Designing a minibinder against a DUF4174 domain-containing protein

The target is a DUF4174 domain-containing protein from Fibrisoma.

Target sequence: MRNTRWVLAHSWLWMAGLFLIGTNALAQSQIEKTVKAGKWQKRILVVYTPSDQSADYKQQKEILASETSGLNDRDMLIIDALENQLSIADKTYLRDDLNVKSSNFAVVLIGKDGGVKIRQTKPLPTKSLFATIDGMSMRQQEMREKKRKQ

Starting binder: MEEEEIEELFEEILEMARNLYAFIQFVMKNGDSSDPKLREKFIRSYDDITKDVNGLIAAQEGGEFSGMSLSALKKLLRKVEKLDKLLSKYFD

In silico complex, binder last:
């Protein structure tokens, strides 16, 4: 009863979100928007490359493609940041907020708390990625909750 | 600030608030691992945010959303950011 009333009192959260079709008048980074929108819901892996021909980028894509189920189980959202497709705002966000240099392949893991957990300039194996995520207390709670629902 | 920019900022704040709501629900559901007083603090802080949101929605519906709303939106954003930081202290 109490939890049901609390949920009903907040039903406006779903209705209000449908009315706003924003323009880009603020010139905000789309990567930054995506990261903010996912906070507390998604873990985000930003994969930056100067070129889609980069061997490191191709390797990272192959690594991730082999582990789709494990990525989904961990609420992962993958953002491919190709230099030639980035807005000026995206480049600024990557450089200033994520410390990504424009000349190097980079991969950045952002936790559900919005914090950078991994930043490196070499392809990230899923073994390392999953070990980092599975060590988080929030991930351990998620795994307990999924077992309880089974 | 143009009305469209104000509406965009409000949508962003609502999205942040929705994510906080869903996460606080998760914390409540798994409460055997968290302090009940801490959970009550999260709920009270979120209910205060909800009151401000309801006031802004009512103003929007009444056509009074213009320039006065920017100050109210910035105040609401600070409340949302404060709750976000509080959650970040206890969760990774």
């Amino acid at each position: 009863m109490r939890n049901t009333r609390w949920v009903l009192a907040h039903s406006w959260l779903w209705m209000a979100g449908l009315f706003l079709i924003g323009t880009n008048a603020l010139a905000q980074s789309q990567i930054e928007k995506t990261v903010k929108a996912g906070k507390w819901q998604k873990r985000i892996l930003v994969v930056y490359t100067p070129s889609d021909q980069s061997a490191d980028y191709k390797q990272q894509k192959e690594i991730l493609a082999s582990e789709t189920s494990g990525l989904n189980d961990r609420d992962m959202l993958i953002i491919d940041a190709l230099e030639n497709q980035l807005s000026i705002a995206d480049k600024t966000y990557l450089r200033d907020d994520l410390n990504v240099k424009s000349s190097n392949f980079a991969v950045v893991l952002i936790g559900k708390d919005g914090g950078v957990k991994i930043r490196q300039t070499k392809p990230l194996p899923t073994k390392s990625l999953f070990a980092t995520i599975d060590g988080m207390s929030m991930r351990q709670q998620e795994m307990r909750e999924k077992k309880r629902k089974q | 600030m143009e009305e469209e920019e104000i509406e965009e900022l409000f949508e962003e704040i609502l999205e942040m608030a929705r994510n906080l709501y869903a996460f606080i629900q998760f914390v409540m559901k798994n409460g055997d691992s968290s302090d009940p007083k801490l959970r009550e603090k999260f709920i009270r802080s979120y209910d205060d945010i909800t009151k401000d949101v309801n006031g802004l929605i009512a103003a929007q519906e009444g056509g009074e959303f213009s320039g006065m709303s920017l100050s109210a939106l910035k105040k609401l954003l600070r409340k949302v950011e404060k709750l976000d930081k509080l959650l970040s202290k206890y969760f990774d």

All structures and binding effects here are computed, and only experiments could confirm them.

1. With E15I in helix 1, the binder is predicted to bind more tightly than the starting design. Both glutamate and isoleucine rest against target Ala37, whose nonpolar methyl group probably suits a hydrocarbon neighbour better than a charged one. This candidate becomes the reference, the design on which further substitutions are made and judged.

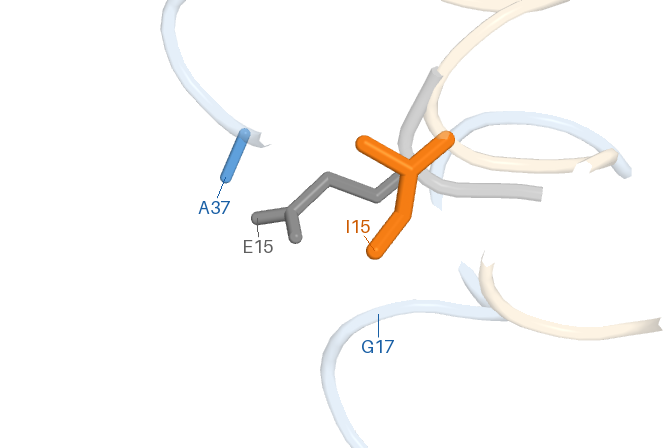
E15I beside target Gly17 and Ala37, with the old side chain gray, the new one orange and target residues blue. Only one of the repeated predictions is pictured each time, with dashes for its possible hydrogen bonds; a bond that most other predictions lack is treated as absent in the text.

2. F23R, also in helix 1, gives a candidate predicted to bind far more weakly, and the reference stays. Binder Phe23 lies against target Trp40 and Met138, whereas the arginine variant cannot be placed reliably. A charged group is probably costly between these hydrophobic side chains.

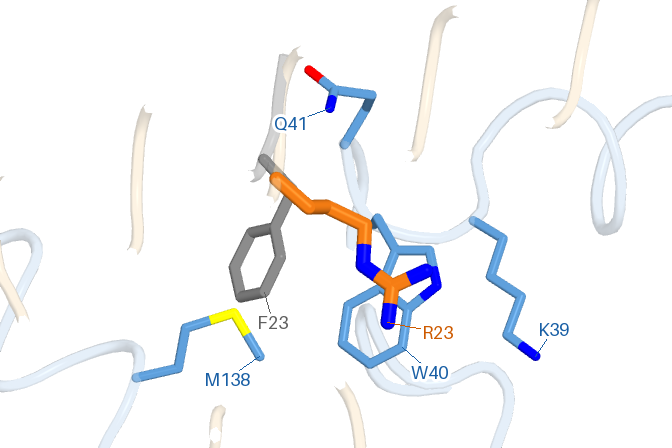
F23R laid onto the earlier pose, with target Lys39, Trp40, Gln41 and Met138.

3. The helix 3 candidate D84H is predicted to bind much more weakly and is dropped. Binder Asp84 forms a salt bridge with target Lys39 and a hydrogen bond with Trp40. Histidine lacks the negative charge that serves both partners, which may be why no convincing complex emerges.

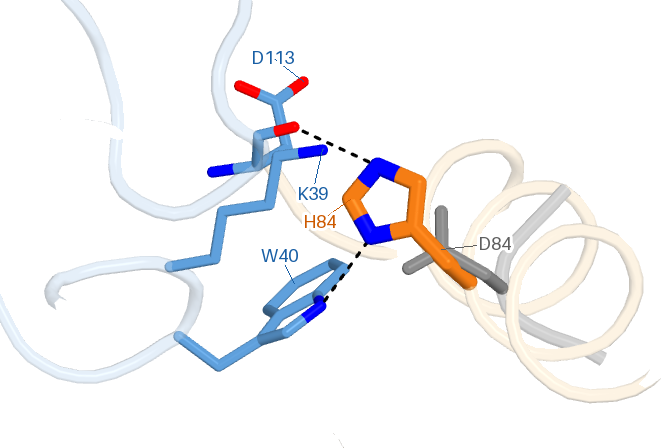
D84H with target Lys39, Trp40 and Asp113.

4. E8V in helix 1 leaves predicted binding about the same and is not kept. Glutamate only grazes target Thr23 and Asn24, and valine only grazes Gln28, so neither seems to contribute much.

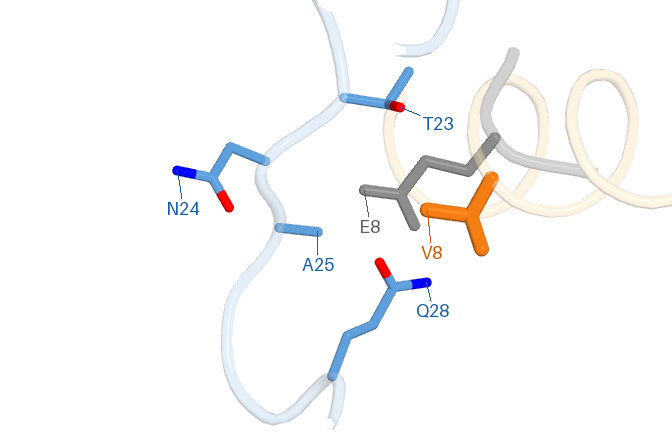
E8V near target Thr23, Asn24, Ala25 and Gln28.

5. Carrying two loop substitutions, N30E and D92S, the binder is predicted to bind more tightly and becomes the reference. Binder Asn30 contacts target Glu145 and hydrogen-bonds to Arg148. Glutamate instead meets target Gln141 and forms a salt bridge with Arg144, despite the nearby negative charge of Glu145. At the binder's C-terminus, serine gives up aspartate's hydrogen bonds to target Ser137 and Met138, leaving only glancing contacts. The binder shifts, and its Phe26 backbone gains a hydrogen bond to target Gln141. The new bonds may outweigh those lost, but neither substitution can be credited alone.

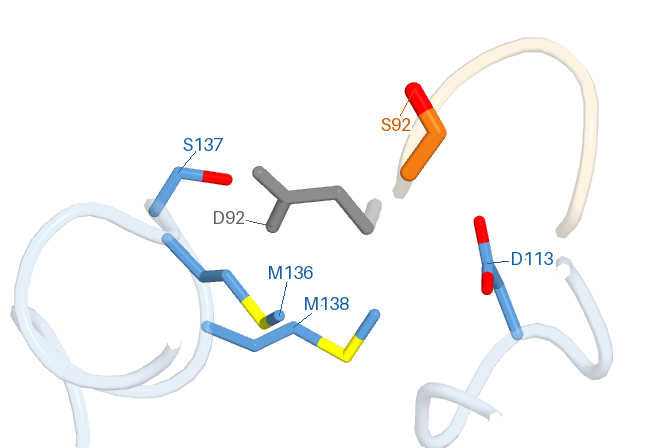
D92S with target Asp113, Met136, Ser137 and Met138.

6. After S88A in helix 3, the binder is predicted to bind more weakly, so serine stays. Both residues touch target Trp40. The binder moves when the hydroxyl is removed, but the contacts do not explain the loss.

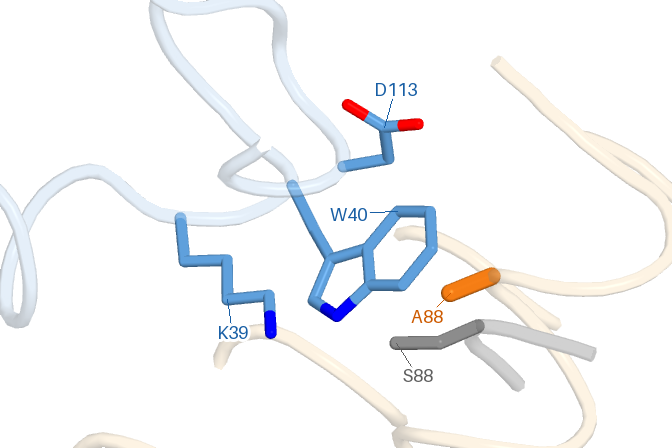
S88A beside target Lys39, Trp40 and Asp113.

7. The F23L candidate is predicted to bind far more weakly and is set aside. Phenylalanine's fit against target Trp40 and Met138 gives way to an uncertain binding mode. Hydrophobicity alone seems insufficient here, and the broad, flat ring probably matters.

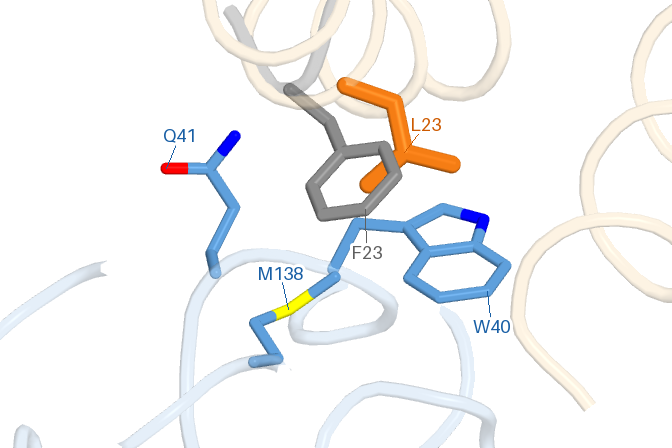
F23L with target Trp40, Gln41 and Met138.

8. Predicted binding is essentially unchanged by I57V in helix 2, and the reference stands. Isoleucine reaches target Trp12, while the shorter valine makes no lasting contact. That particular contact therefore appears dispensable.

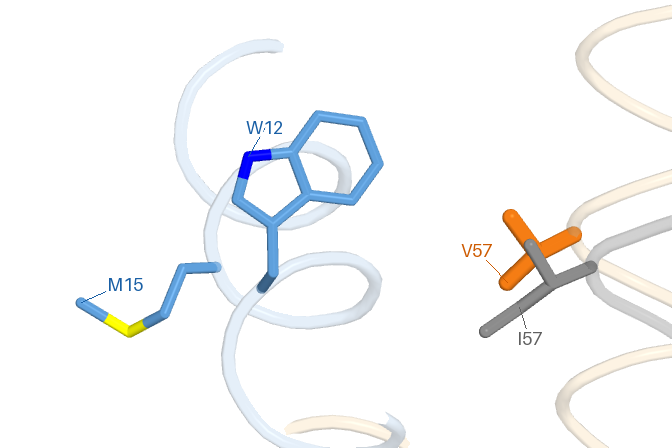
I57V near target Trp12 and Met15.

9. E30F yields a binder predicted to bind much more weakly, so glutamate is retained. Phenylalanine leans on target Glu145, giving up the Gln141 contact and the Arg144 salt bridge. Binder Phe26 also loses its backbone hydrogen bond to target Gln141. This polar stretch of target helix seems to favor a partner that can accept hydrogen bonds.

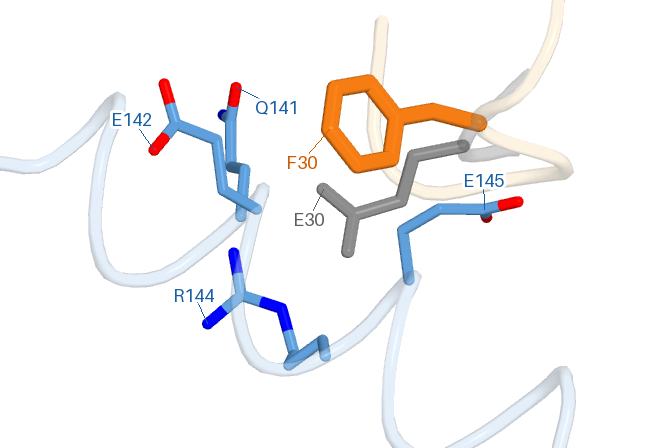
E30F with target Gln141, Glu142, Arg144 and Glu145.

10. With F23M and E30K together, the candidate is predicted to bind far more weakly, and neither is kept. Binder Met23 still contacts target Trp40 and Met138, but binder Lys30 merely brushes target Gln141 and Glu145, with no bridge to Arg144. Backbone hydrogen bonds from binder Asn19 and Phe26 to target Gln41 and Gln141 also disappear, although Asn19 finds other contacts. The missing ring, the reversed charge or both could be responsible.

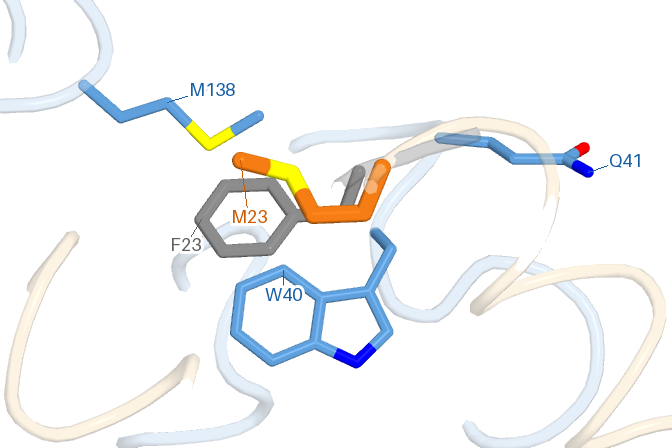
F23M with target Trp40, Gln41 and Met138.

11. The helix 1 candidate R18I is predicted to bind more weakly and is discarded. Arginine lies along target Leu13, whereas isoleucine meets Trp14 in a shifted complex, and binder Leu14 loses contact with target Trp12. A long, flexible side chain may seat this helix better than a short, branched one.

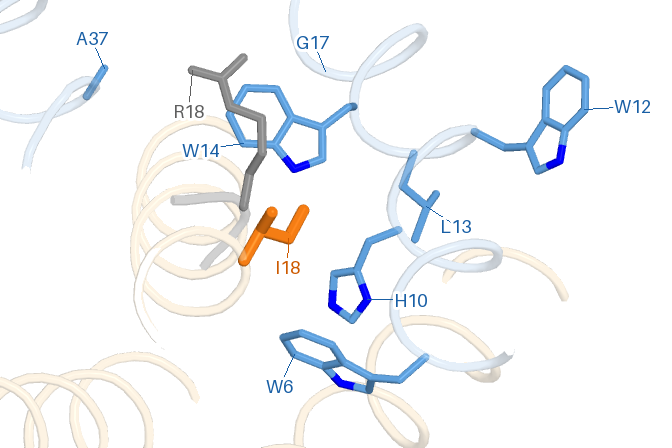
R18I among target residues including Trp12, Leu13, Trp14 and Ala37.

12. With L87A in helix 3, the binder is predicted to bind far more tightly and becomes the reference. Alanine keeps leucine's contact with target Trp40, while the contacts of helix 1 rearrange. Binder Arg18 gains packing against target Ala16 and a hydrogen bond to the Ala37 backbone. Binder Asn19 trades its bonds to the backbone of target Ala37 and Lys39 for one to Lys36, and binder Ile15 leaves target Ala37. Less bulk beside the tryptophan plausibly lets the whole interface settle better.

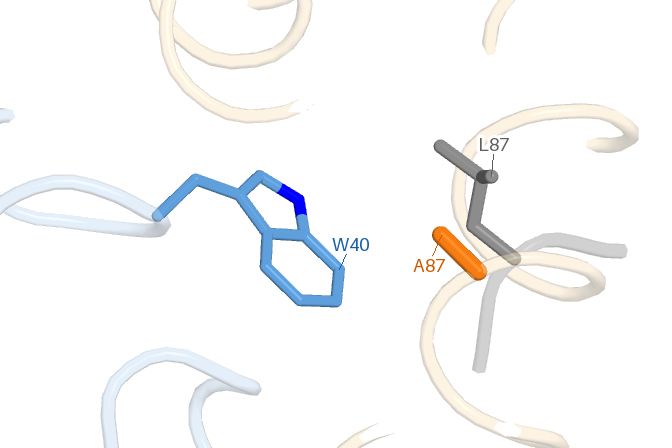
L87A beside target Trp40.

13. Combining Y21K and K29R in helix 1 gives a candidate predicted to bind much more weakly, and the reference holds. Binder Tyr21 contacts target Trp6, His10 and Leu13, while lysine finds no stable partner. At binder position 29, a backbone hydrogen bond to target Arg148 gives way to a salt bridge with Glu145. The binder shifts, and its Leu14 leaves target Trp12 and Ala16. Lost aromatic packing is a likely cause, though the two effects cannot be separated.

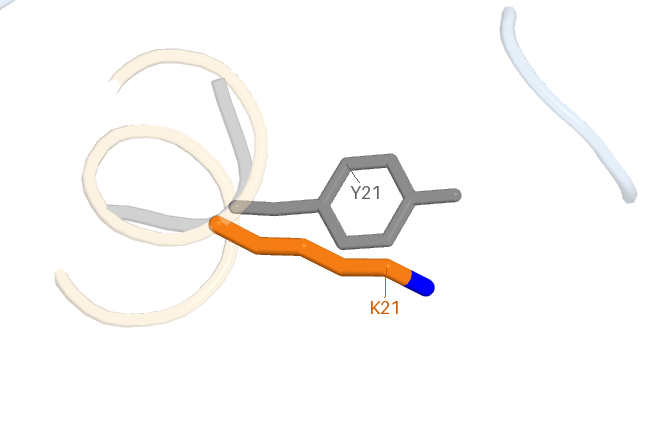
Y21K, with the old binder laid onto the new pose.

14. The candidate pairing E8V with L38V in helix 2 is predicted to bind more weakly and is not carried forward. Neither position holds a contact with the target before or after. Binder Ile24 and Asp32 even gain contacts with target Trp6 and Gln141, so the interface offers no clear explanation.

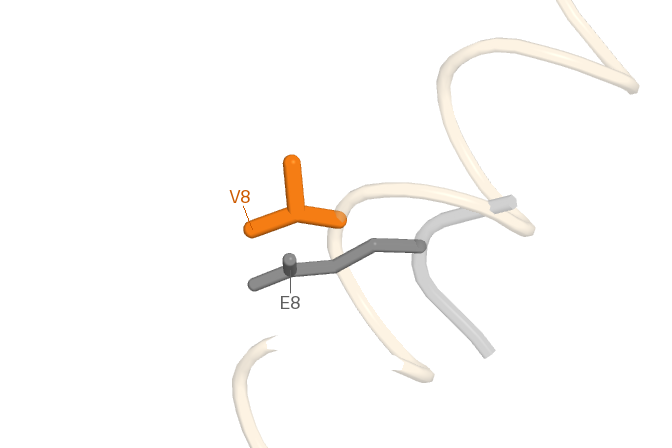
E8V, with no target residue close enough to draw.

15. With F91M in its C-terminal loop, the binder is predicted to bind far more weakly, so phenylalanine stays. Methionine keeps the contact with target Met138 and adds Trp40, but the binder moves. Its Tyr21 and Ile24 gain contacts, while its Glu11 loses target Phe19 and its Leu14 loses target Trp12 and Ala16. The rigid ring may help hold an orientation that suits these distant contacts.

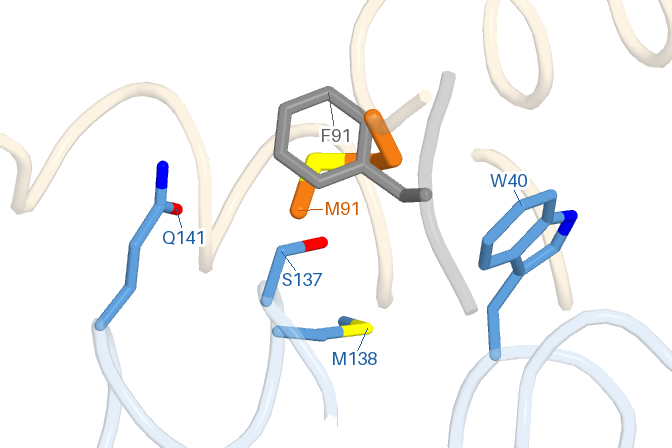
F91M with target Trp40, Ser137, Met138 and Gln141.

16. R18L and D84L together produce a candidate predicted to bind much more weakly, and both are dropped. In the reference, binder Arg18 lies against target Leu13, Ala16 and Leu20 and bonds to the Ala37 backbone, while binder Asp84 engages target Lys39 and Trp40. The variant has no dependable placement. Leucine side chains cannot supply those polar bonds, so either substitution could contribute.

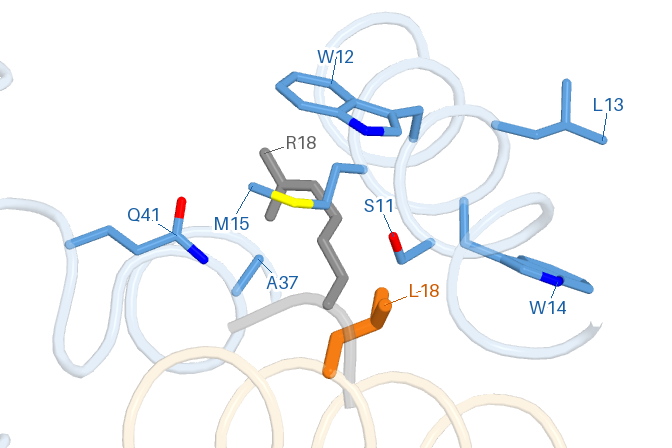
R18L among target residues including Trp12, Leu13, Ala37 and Gln41.

17. E8V alone, on the current reference, is predicted to bind about as tightly and is not adopted. Neither side chain engages the target steadily, though binder Ile24 gains contact with target Trp6. This suggests that the loss in candidate 14 comes from L38V or from the combination.

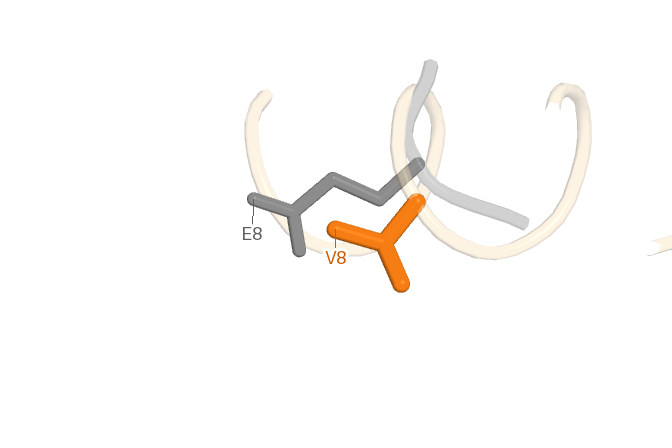
E8V, with no target residue near enough to be shown.

The best design overall is candidate 12, which carries E15I, N30E, L87A and D92S and is predicted to bind far more tightly than the start.

Final binder: MEEEEIEELFEEILIMARNLYAFIQFVMKEGDSSDPKLREKFIRSYDDITKDVNGLIAAQEGGEFSGMSLSALKKLLRKVEKLDKLASKYFS

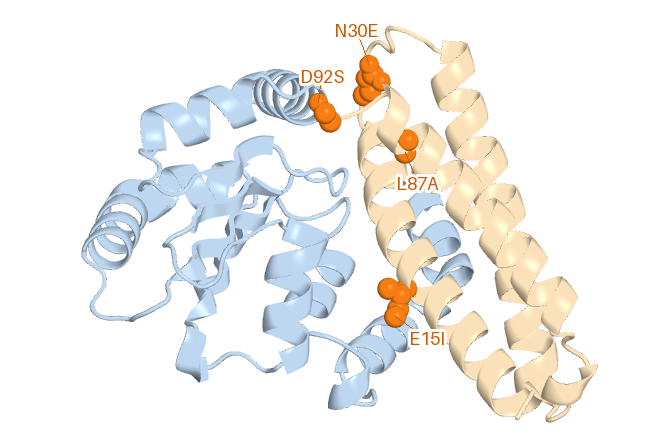
The final complex, with the target pale blue, the binder pale orange and side chains that differ from the start as orange spheres.

The predictions favor a close fit around target Trp40 and Met138. On the binder, that means aromatic rings at positions 23 and 91, a small alanine at 87, serine at 88, and aspartate at 84 to engage target Lys39 and Trp40. Along the target's largely hydrophobic stretch from Trp6 to Leu20, they favor a nonpolar binder residue at 15, the long arginine at 18 and probably tyrosine at 21. Near target Gln141, they favor glutamate at binder position 30, introduced together with serine at 92. In the final model, the glutamate's salt bridge is absent, and the serine hydrogen-bonds to target Ser137 and Met138.

The predictions argue against replacing the binder's interface rings, even with aliphatic side chains, removing the charge at 84, restoring leucine's bulk at 87, or placing phenylalanine at 30. Valine at binder position 8 or 57 makes little computed difference.